The target is the cytotoxic translational repressor of a toxin-antitoxin stability system from Pseudomonadota.

Target sequence: MTWTVILTGRAYKQLKKLPTTIQDLADAAIHDLEAAGPKPMGWDVRKTGDDEYRLRLTYRYRMRYRVVGGQLQIEVFYLGHRKDAYR

Starting nanobody, numbered sequentially along the chain: QVKLEESGGGLVQAGGSLRLSCAASERIHRIATMAWFRQAPGAEREFVAVIRWRDGSTYYADSVKGRFTISRDNAKVTVYLQMNNLKREDTAVYFCAVAFTSSLLRGPDYYHYWGQGTQVTVSS

In silico complex, binder last:
């Protein structure tokens, strides 16, 4: 069963501004979310709300996302520096 | 912000061909997909075809499969819809759209940015 992962417009803009190595990590993480859902093995993931999660790309960079529509859909709404992730 | 501009619409006789173009205002990241939708008067917006930017994978609505081809040109940041063997039921405004996902999605609500549309009219 494959999960649908979609970025918000804000998250897409954030992705394009990241260093290229971080963009590559985000792409790998998105691929793993598509295959395994919100808690893919091999990533440091924390649940941050009822349907919200935070994934560590590196020490400095985070991806935040939520499960949408009950199941099988993930919306990435944040990609950026850890200091700004909850603003 | 991604701005999309469609062109290539017009009047064509049944059995004819048209090629639509959709130019994007900026480079498209490999995570994205682009699609064509169409809307006839009084109808809902209908999925036509989608292409994943990363690898060029495509998917088509059953009503156009075998007649329409979606393709892309990364250098021009442009998506095309080649429409062959056109029928009267193909008459519609055709819209280009982009979603920030590698999934080949058919629902219009997934798409973040839309062009203004280009009219295709197929006469008998």
């Amino acid at each position: 069963m494959t999960w649908t992962v979609i970025l918000t417009g804000r998250a897409y803009k954030q992705l394009k501004k990241l260093p290229t190595t971080i963009q590559d990590l985000a792409d790998a993480a998105i691929h793993d979310l598509e295959a395994a859902g919100p808690k893919p093995m091999g990533w440091d993931v924390r649940k941050t709300g009822d349907d919200e999660y935070r994934l560590r790309l590196t020490y400095r960079y985070r991806m935040r996302y939520r499960v949408v529509g009950g199941q099988l859909q993930i919306e990435v709404f944040y990609l950026g520096h850890r200091k700004d992730a909850y603003r | 912000q991604v701005k999309l501009e469609e062109s290539g619409g017009g009047l064509v006789q049944a059995g004819g061909s048209l090629r639509l173009s959709c130019a994007a205002s900026e480079r498209i990241h490999r995570i994205a997909t682009m699609a064509w939708f169409r809307q006839a008067p009084g109808a809902e917006r209908e999925f036509v075809a989608v292409i994943r930017w990363r690898d060029g994978s495509t998917y088509y609505a059953d009503s156009v499969k075998g007649r329409f081809t979606i393709s892309r040109d990364n250098a021009k940041v442009t998506v095309y819809l080649q429409m062959n063997n056109l029928k009267r039921e193909d008459t519609a405004v055709y819209f280009c759209a982009v979603a920030f996902t590698s999934s080949l999605l058919r629902g219009p609500d997934y798409y973040h940015y839309w062009g203004q549309g280009t009219q295709v009219t197929v006469s008998s």

All structures and binding effects here are computed rather than measured, so they may be mistaken.

## Mutant 1: Arg30→His

Arg30→His, in the nanobody's CDR1, is predicted to be harmful. Arginine forms salt bridges with Asp24 and Asp27 on a target helix, whereas histidine only hydrogen-bonds to Asp27 and rests against it. Being shorter and mostly uncharged, histidine is probably a poor match for this acidic patch. Arg30 stays.

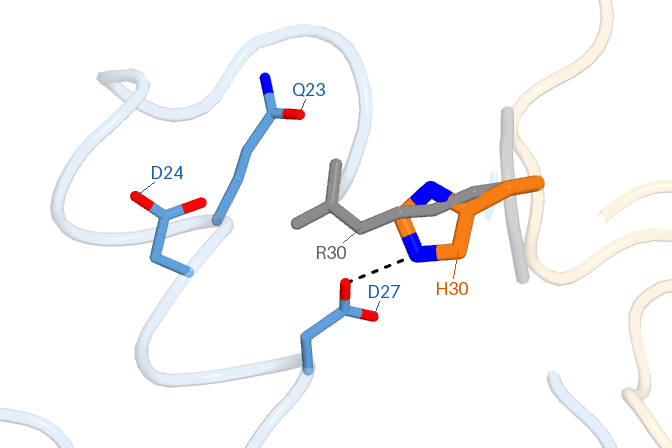
Arg30→His beside target Gln23, Asp24 and Asp27, with the old side chain in gray, the new one in orange and target residues in blue. Here and below, any dashes link polar atoms that lie close in one sampled model; the text counts only contacts that most of the models share.

## Mutant 2: Glu26→Leu

The CDR1 edit Glu26→Leu is predicted to hurt binding. Glutamate pairs with the positive charge of target Lys16, while leucine has no charge to offer and only grazes the lysine. Losing that salt bridge is the likely cost, and the starting sequence remains the best design so far.

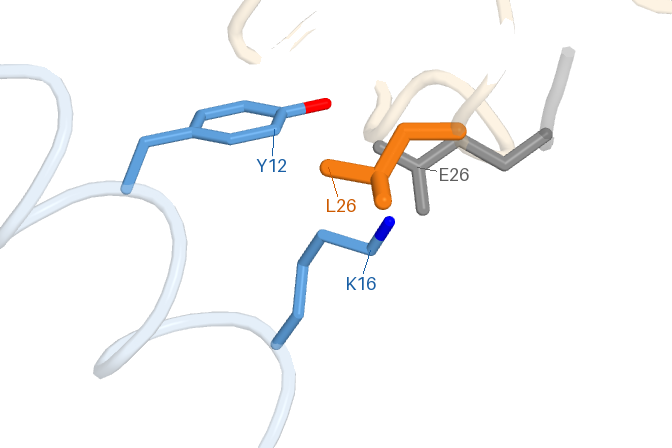
Glu26→Leu with target Tyr12 and Lys16.

## Mutant 3: Ile31→Leu

Swapping Ile31→Leu in CDR1 is predicted to be harmful. Isoleucine lies against target Tyr12 and Ile30, and leucine trades those partners for Leu15. The side chains are equally large but branch at different carbons, so the loss probably reflects how each fits this hydrophobic patch in the present pose. The edit is dropped.

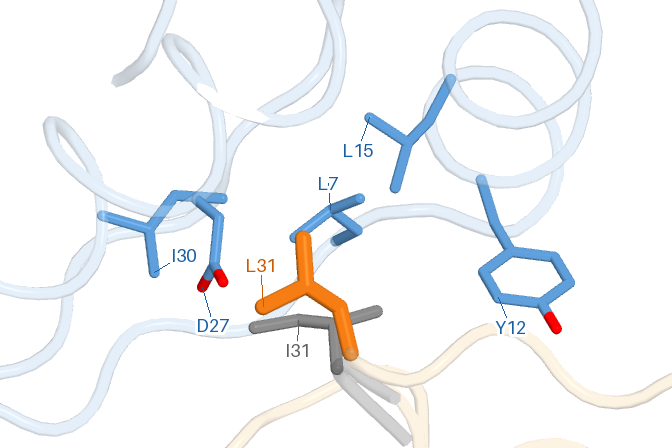
Ile31→Leu among target Leu7, Tyr12, Leu15, Asp27 and Ile30.

## Mutant 4: Ser103→Gln

In CDR3, Ser103→Gln is predicted to be helpful. Serine hardly reaches target Trp3, Thr4, Val5 and Glu34. Glutamine hydrogen-bonds to the backbone of Trp3 and Val5 and leans on Glu34. Its amide can both donate and accept hydrogen bonds, which likely suits the exposed backbone along this target strand.

Elsewhere, nanobody His29 gains contact with target Lys16 and nanobody Tyr110 with target Thr4, while nanobody Arg27 loses its backbone hydrogen bond to Lys16. This mutant becomes the best design so far.

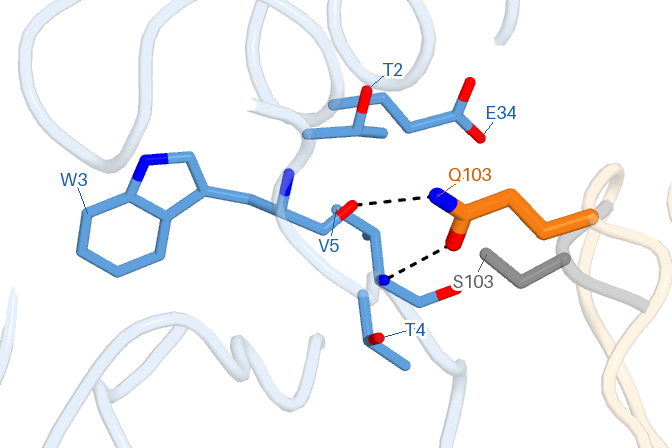
Ser103→Gln next to target Thr2, Trp3, Thr4, Val5 and Glu34.

## Mutant 5: Thr101→Ile

Thr101→Ile, also in CDR3, is predicted to be very harmful. Threonine hydrogen-bonds to the backbone of target Val5 and sits against Ile6. Isoleucine keeps the branched shape but is larger and lacks the hydroxyl, so it may leave that backbone without a partner. The mutant cannot be placed reliably on the target, which leaves this explanation tentative. Thr101 is retained.

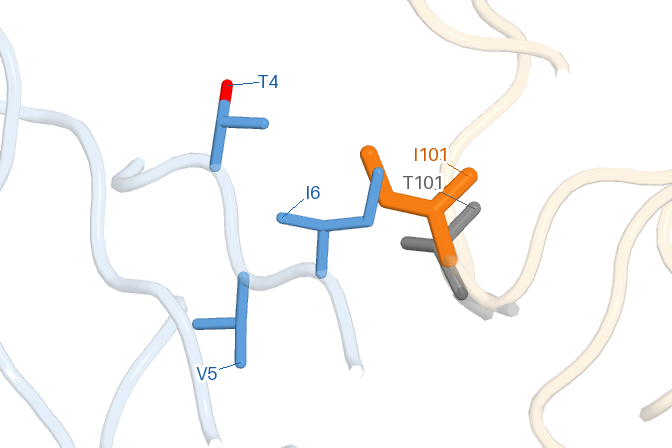
Thr101→Ile alongside target Thr4, Val5 and Ile6.

## Mutant 6: Ile28→Val

The prediction for Ile28→Val in CDR1 is that it is harmless, with no real gain either. Both side chains only brush target Tyr12, so removing a carbon apparently takes little from the interface. The best design so far keeps Ile28.

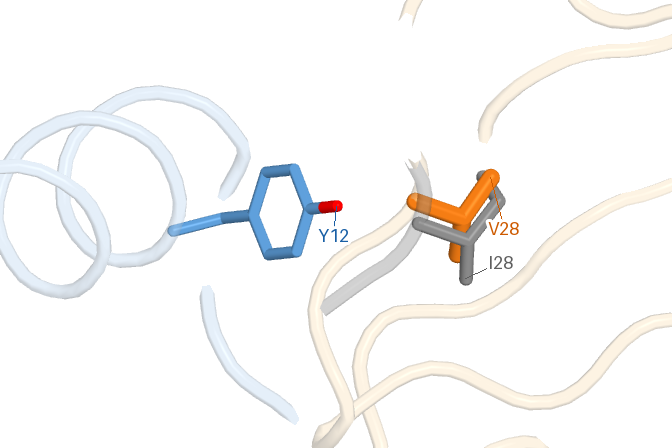
Ile28→Val near target Tyr12.

## Mutant 7: His112→Gln

His112→Gln, late in CDR3, is predicted to help. In the starting design the histidine bonded to the backbone of target Leu7 and touched Thr8, but in the best design so far it has no stable contact. Glutamine restores a hydrogen bond to the Leu7 backbone, perhaps because its flexible side chain reaches the strand more easily than a ring does. Nanobody Arg30 also settles against target Gln23. The edit is carried forward with Gln103.

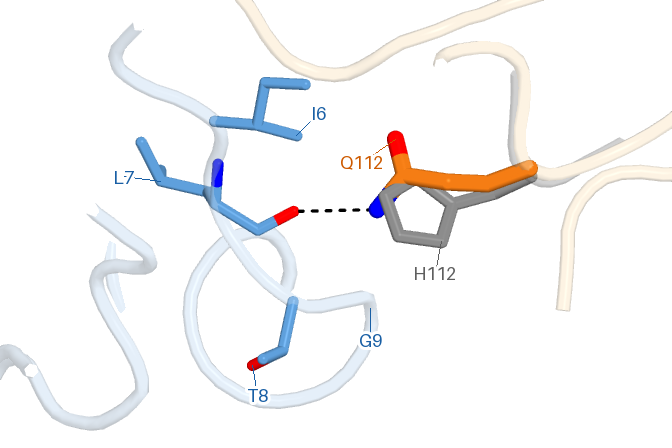
His112→Gln with target Ile6, Leu7, Thr8 and Gly9.

## Mutant 8: Gln103→Tyr

Putting Gln103→Tyr into CDR3 is predicted to be severely harmful. Glutamine's bonds to the backbone of target Trp3 and Val5, and its contact with Glu34, give way to a complex too uncertain to read. A bulky, rigid ring may not fit where the slender amide does, and its hydroxyl could hardly bond in the same way. Gln103 stays.

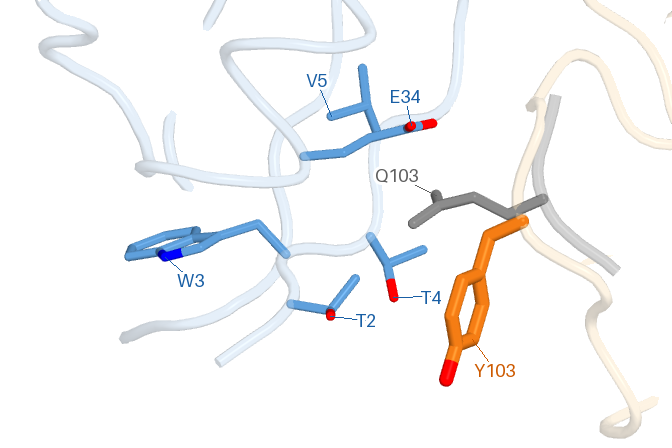
Gln103→Tyr beside target Thr2, Trp3, Thr4, Val5 and Glu34.

## Mutant 9: Gln103→Thr

Gln103→Thr is predicted to be harmful. Threonine rests on target Thr4 but gives up the bonds to Trp3 and Val5 and the contact with Glu34, presumably because it is too short.

Nanobody Arg27 recovers its backbone bond to target Lys16, and nanobody Ile31 again meets target Tyr12 and Ile30. Against that, nanobody Arg30 leaves target Gln23 and nanobody Tyr110 leaves target Thr4. The edit is not kept.

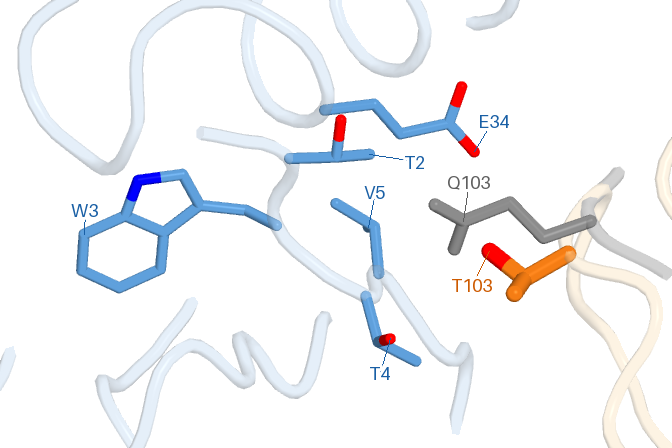
Gln103→Thr with target Thr2, Trp3, Thr4, Val5 and Glu34.

## Mutant 10: Gln103→Asn

With Gln103→Asn, the predicted effect is strongly harmful. Asparagine carries the same amide on a chain one carbon shorter. It still bonds to the backbone of target Val5 and touches Thr4, but misses Trp3 and Glu34, suggesting that reach matters as well as the functional group.

The shifts elsewhere match those with threonine, except that nanobody Ile31 does not regain target Ile30. The contacts do not explain why asparagine fares worse than threonine. Glutamine remains in place.

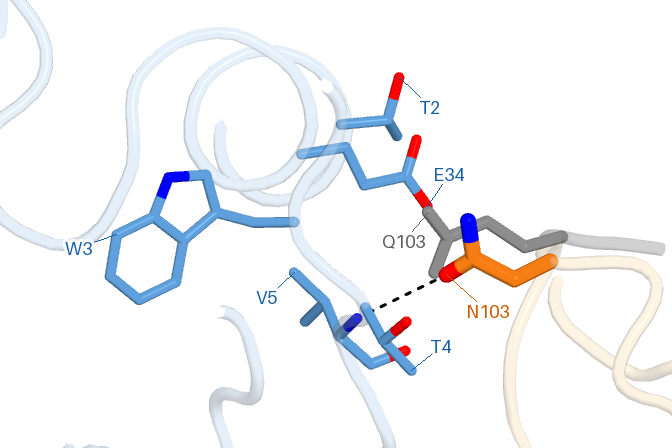
Gln103→Asn close to target Thr2, Trp3, Thr4, Val5 and Glu34.

## Mutant 11: Ile28→Leu

Ile28→Leu in CDR1 is predicted to be helpful. Like isoleucine and valine, leucine only skims target Tyr12, so its own contacts do not account for the gain. Nanobody Arg27 regains its backbone bond to target Lys16 and nanobody Tyr110 picks up target Gln73, while nanobody Arg30 loses its contact with target Gln23.

One possibility is that leucine, which branches farther from the backbone than the other two, lets the loop settle differently. Leu28 joins Gln103 and Gln112 in the best design so far.

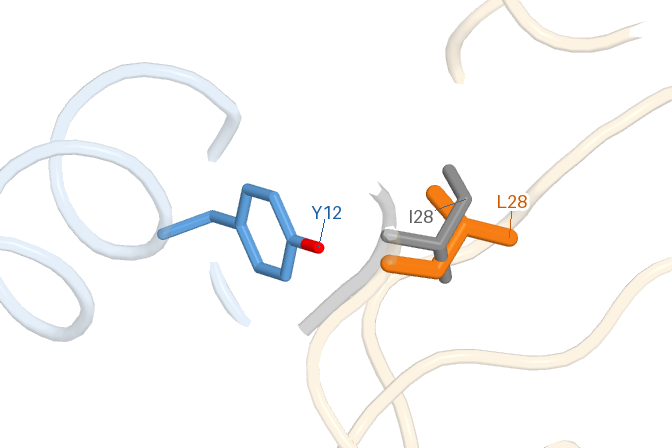
Ile28→Leu near target Tyr12.

## Mutant 12: Gln103→Ser

Gln103→Ser, which restores the starting residue, is predicted to do harm. Glutamine now touches target Thr4 as well as Glu34 and still bonds to the backbone of Trp3 and Val5. Serine makes only glancing contact with these residues, again pointing to a need for length.

Nanobody Ile31 moves from target Asp27 to Leu7 and Ile30, and nanobody Arg30 lies closer against Asp27. Nanobody His29 and Tyr110 lose target Lys16 and Thr4, respectively. The reversal is discarded.

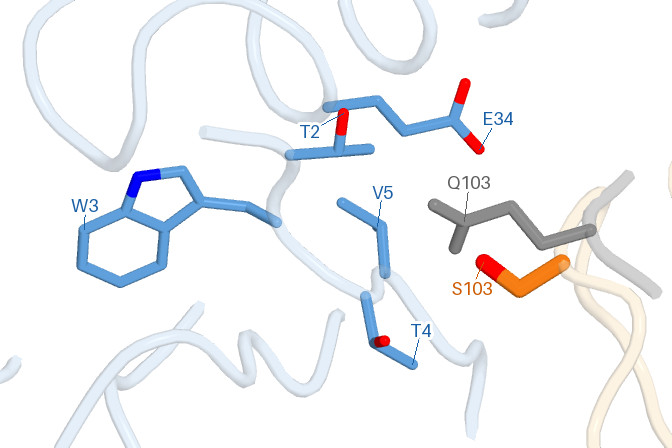
Gln103→Ser beside target Thr2, Trp3, Thr4, Val5 and Glu34.

## Mutant 13: Gly107→Arg

Gly107→Arg in CDR3 is predicted to be harmless, leaving binding about where it was. Neither residue makes a lasting contact with the target, so the added bulk and charge probably sit in solvent. With nothing gained, Gly107 stays.

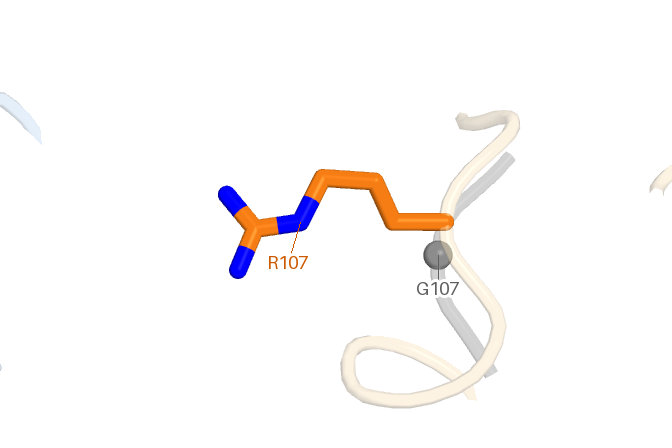
Gly107→Arg, with no target residue close enough to be drawn.

## Mutant 14: Ile31→Leu

Made this time on the design carrying Leu28, Gln103 and Gln112, Ile31→Leu is predicted to be harmless. Here isoleucine touches target Leu15 and Asp27, and leucine keeps the Leu15 contact. In the starting design the same edit cost contacts with target Tyr12 and Ile30, which isoleucine now lacks anyway. That may be why the penalty disappears. The edit brings no benefit and is not adopted.

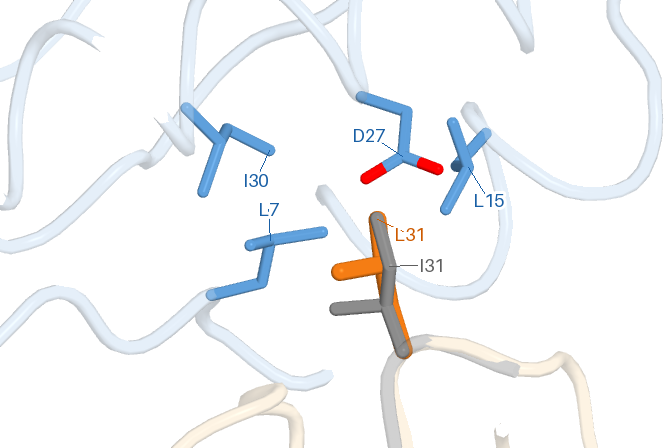
Ile31→Leu among target Leu7, Leu15, Asp27 and Ile30.

## Mutant 15: Ala32→Pro

The CDR1 edit Ala32→Pro is predicted to be highly harmful. Alanine scarcely meets target Tyr12, whereas proline presses against it. Nanobody Ile31 also gains Tyr12, and nanobody Arg30 touches and hydrogen-bonds to target Gln23.

However, nanobody His29 loses its packing against target Tyr12 and Leu15, and nanobody Arg27 loses its backbone bond to target Lys16. Proline restricts the backbone and has no amide hydrogen, so it plausibly reshapes the loop at a cost that the new contacts cannot repay. Ala32 is retained.

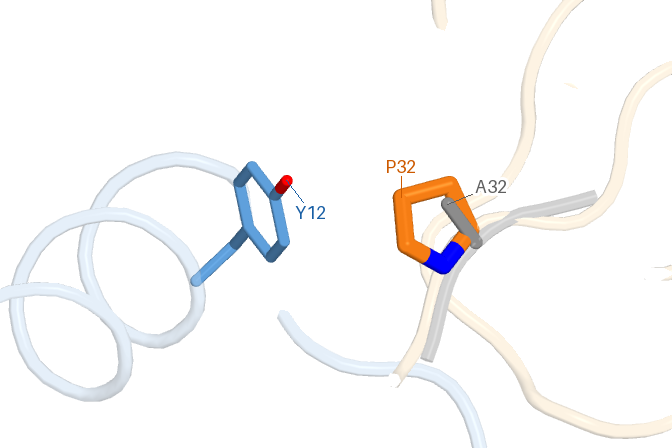
Ala32→Pro next to target Tyr12.

## Mutant 16: Gln103→Gly

Gln103→Gly is predicted to be very harmful. Without a side chain, this position loses the bonds to target Trp3 and Val5 and the contact with Glu34, keeping only a faint touch on Thr4. Glycine may also loosen CDR3.

Nanobody His29 loses its contact with target Lys16 and its bond to Gln23. Nanobody Ile31 trades target Leu15 for Leu7 and Tyr12, and nanobody Arg54 meets target His31. The best design so far keeps its glutamine.

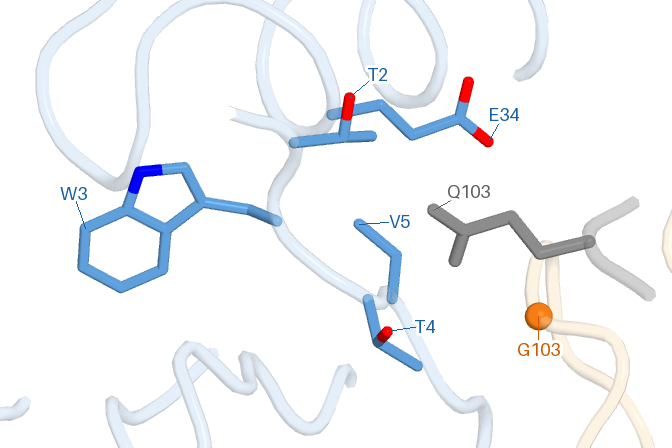
Gln103→Gly with target Thr2, Trp3, Thr4, Val5 and Glu34.

## Mutant 17: Arg54→Gly

In CDR2, Arg54→Gly is predicted to be harmless. Arginine forms a salt bridge with target Asp27, while glycine has no consistent contact. The bridge may be dispensable because nanobody Arg30 already pairs with the same aspartate. Removing it gains nothing, so Arg54 stays.

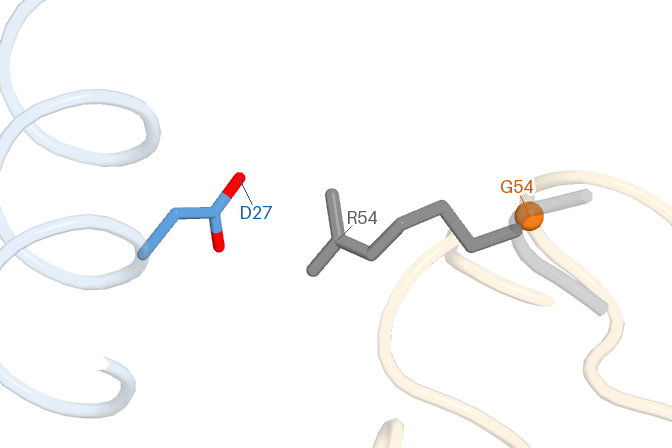
Arg54→Gly near target Asp27.

## What the predictions favor

The best design overall is mutant 11, carrying Ile28→Leu, Ser103→Gln and His112→Gln. It is predicted to bind far better than the starting nanobody, and its interface is modelled with confidence.

Final sequence: QVKLEESGGGLVQAGGSLRLSCAASERLHRIATMAWFRQAPGAEREFVAVIRWRDGSTYYADSVKGRFTISRDNAKVTVYLQMNNLKREDTAVYFCAVAFTSQLLRGPDYYQYWGQGTQVTVSS

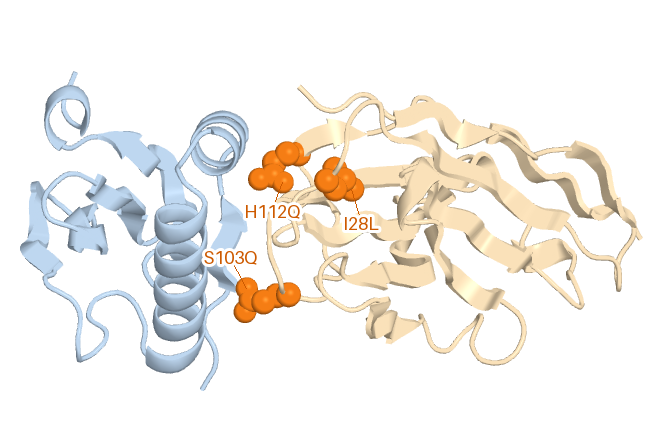
The whole final complex, with the target in pale blue, the nanobody in pale orange and the side chains that differ from the start as orange spheres.

Along the target's N-terminal strand, the predictions favor CDR3 side chains that hydrogen-bond to the backbone: Gln103 to target Trp3 and Val5, Thr101 to Val5, and Gln112 to Leu7. Position 103 appears to need a long, slender amide, since shorter residues and tyrosine all do worse. Nanobody Phe100 pairs backbone to backbone with target Leu7 and covers Gly9 and Tyr12, while nanobody Leu105 and Tyr110 cover target Thr4 and Ile6. Those three positions were never edited, so their importance is inferred from structure alone.

On the target's helices, the predictions favor complementary charges in CDR1, with Glu26 facing target Lys16 and Arg30 facing Asp24 and Asp27. Between them, nanobody His29, also unedited, lies against target Tyr12, Leu15 and Lys16 and bonds to Gln23. Isoleucine is the safer hydrophobic residue at nanobody position 31, and leucine is preferred at 28, probably for an indirect reason.

The edits to avoid are those that remove the charge at nanobody position 26 or 30, replace the hydroxyl at 101 with hydrophobic bulk, shorten or enlarge Gln103, or put proline at 32. Positions 54 and 107 tolerate the edits tried, with no predicted gain.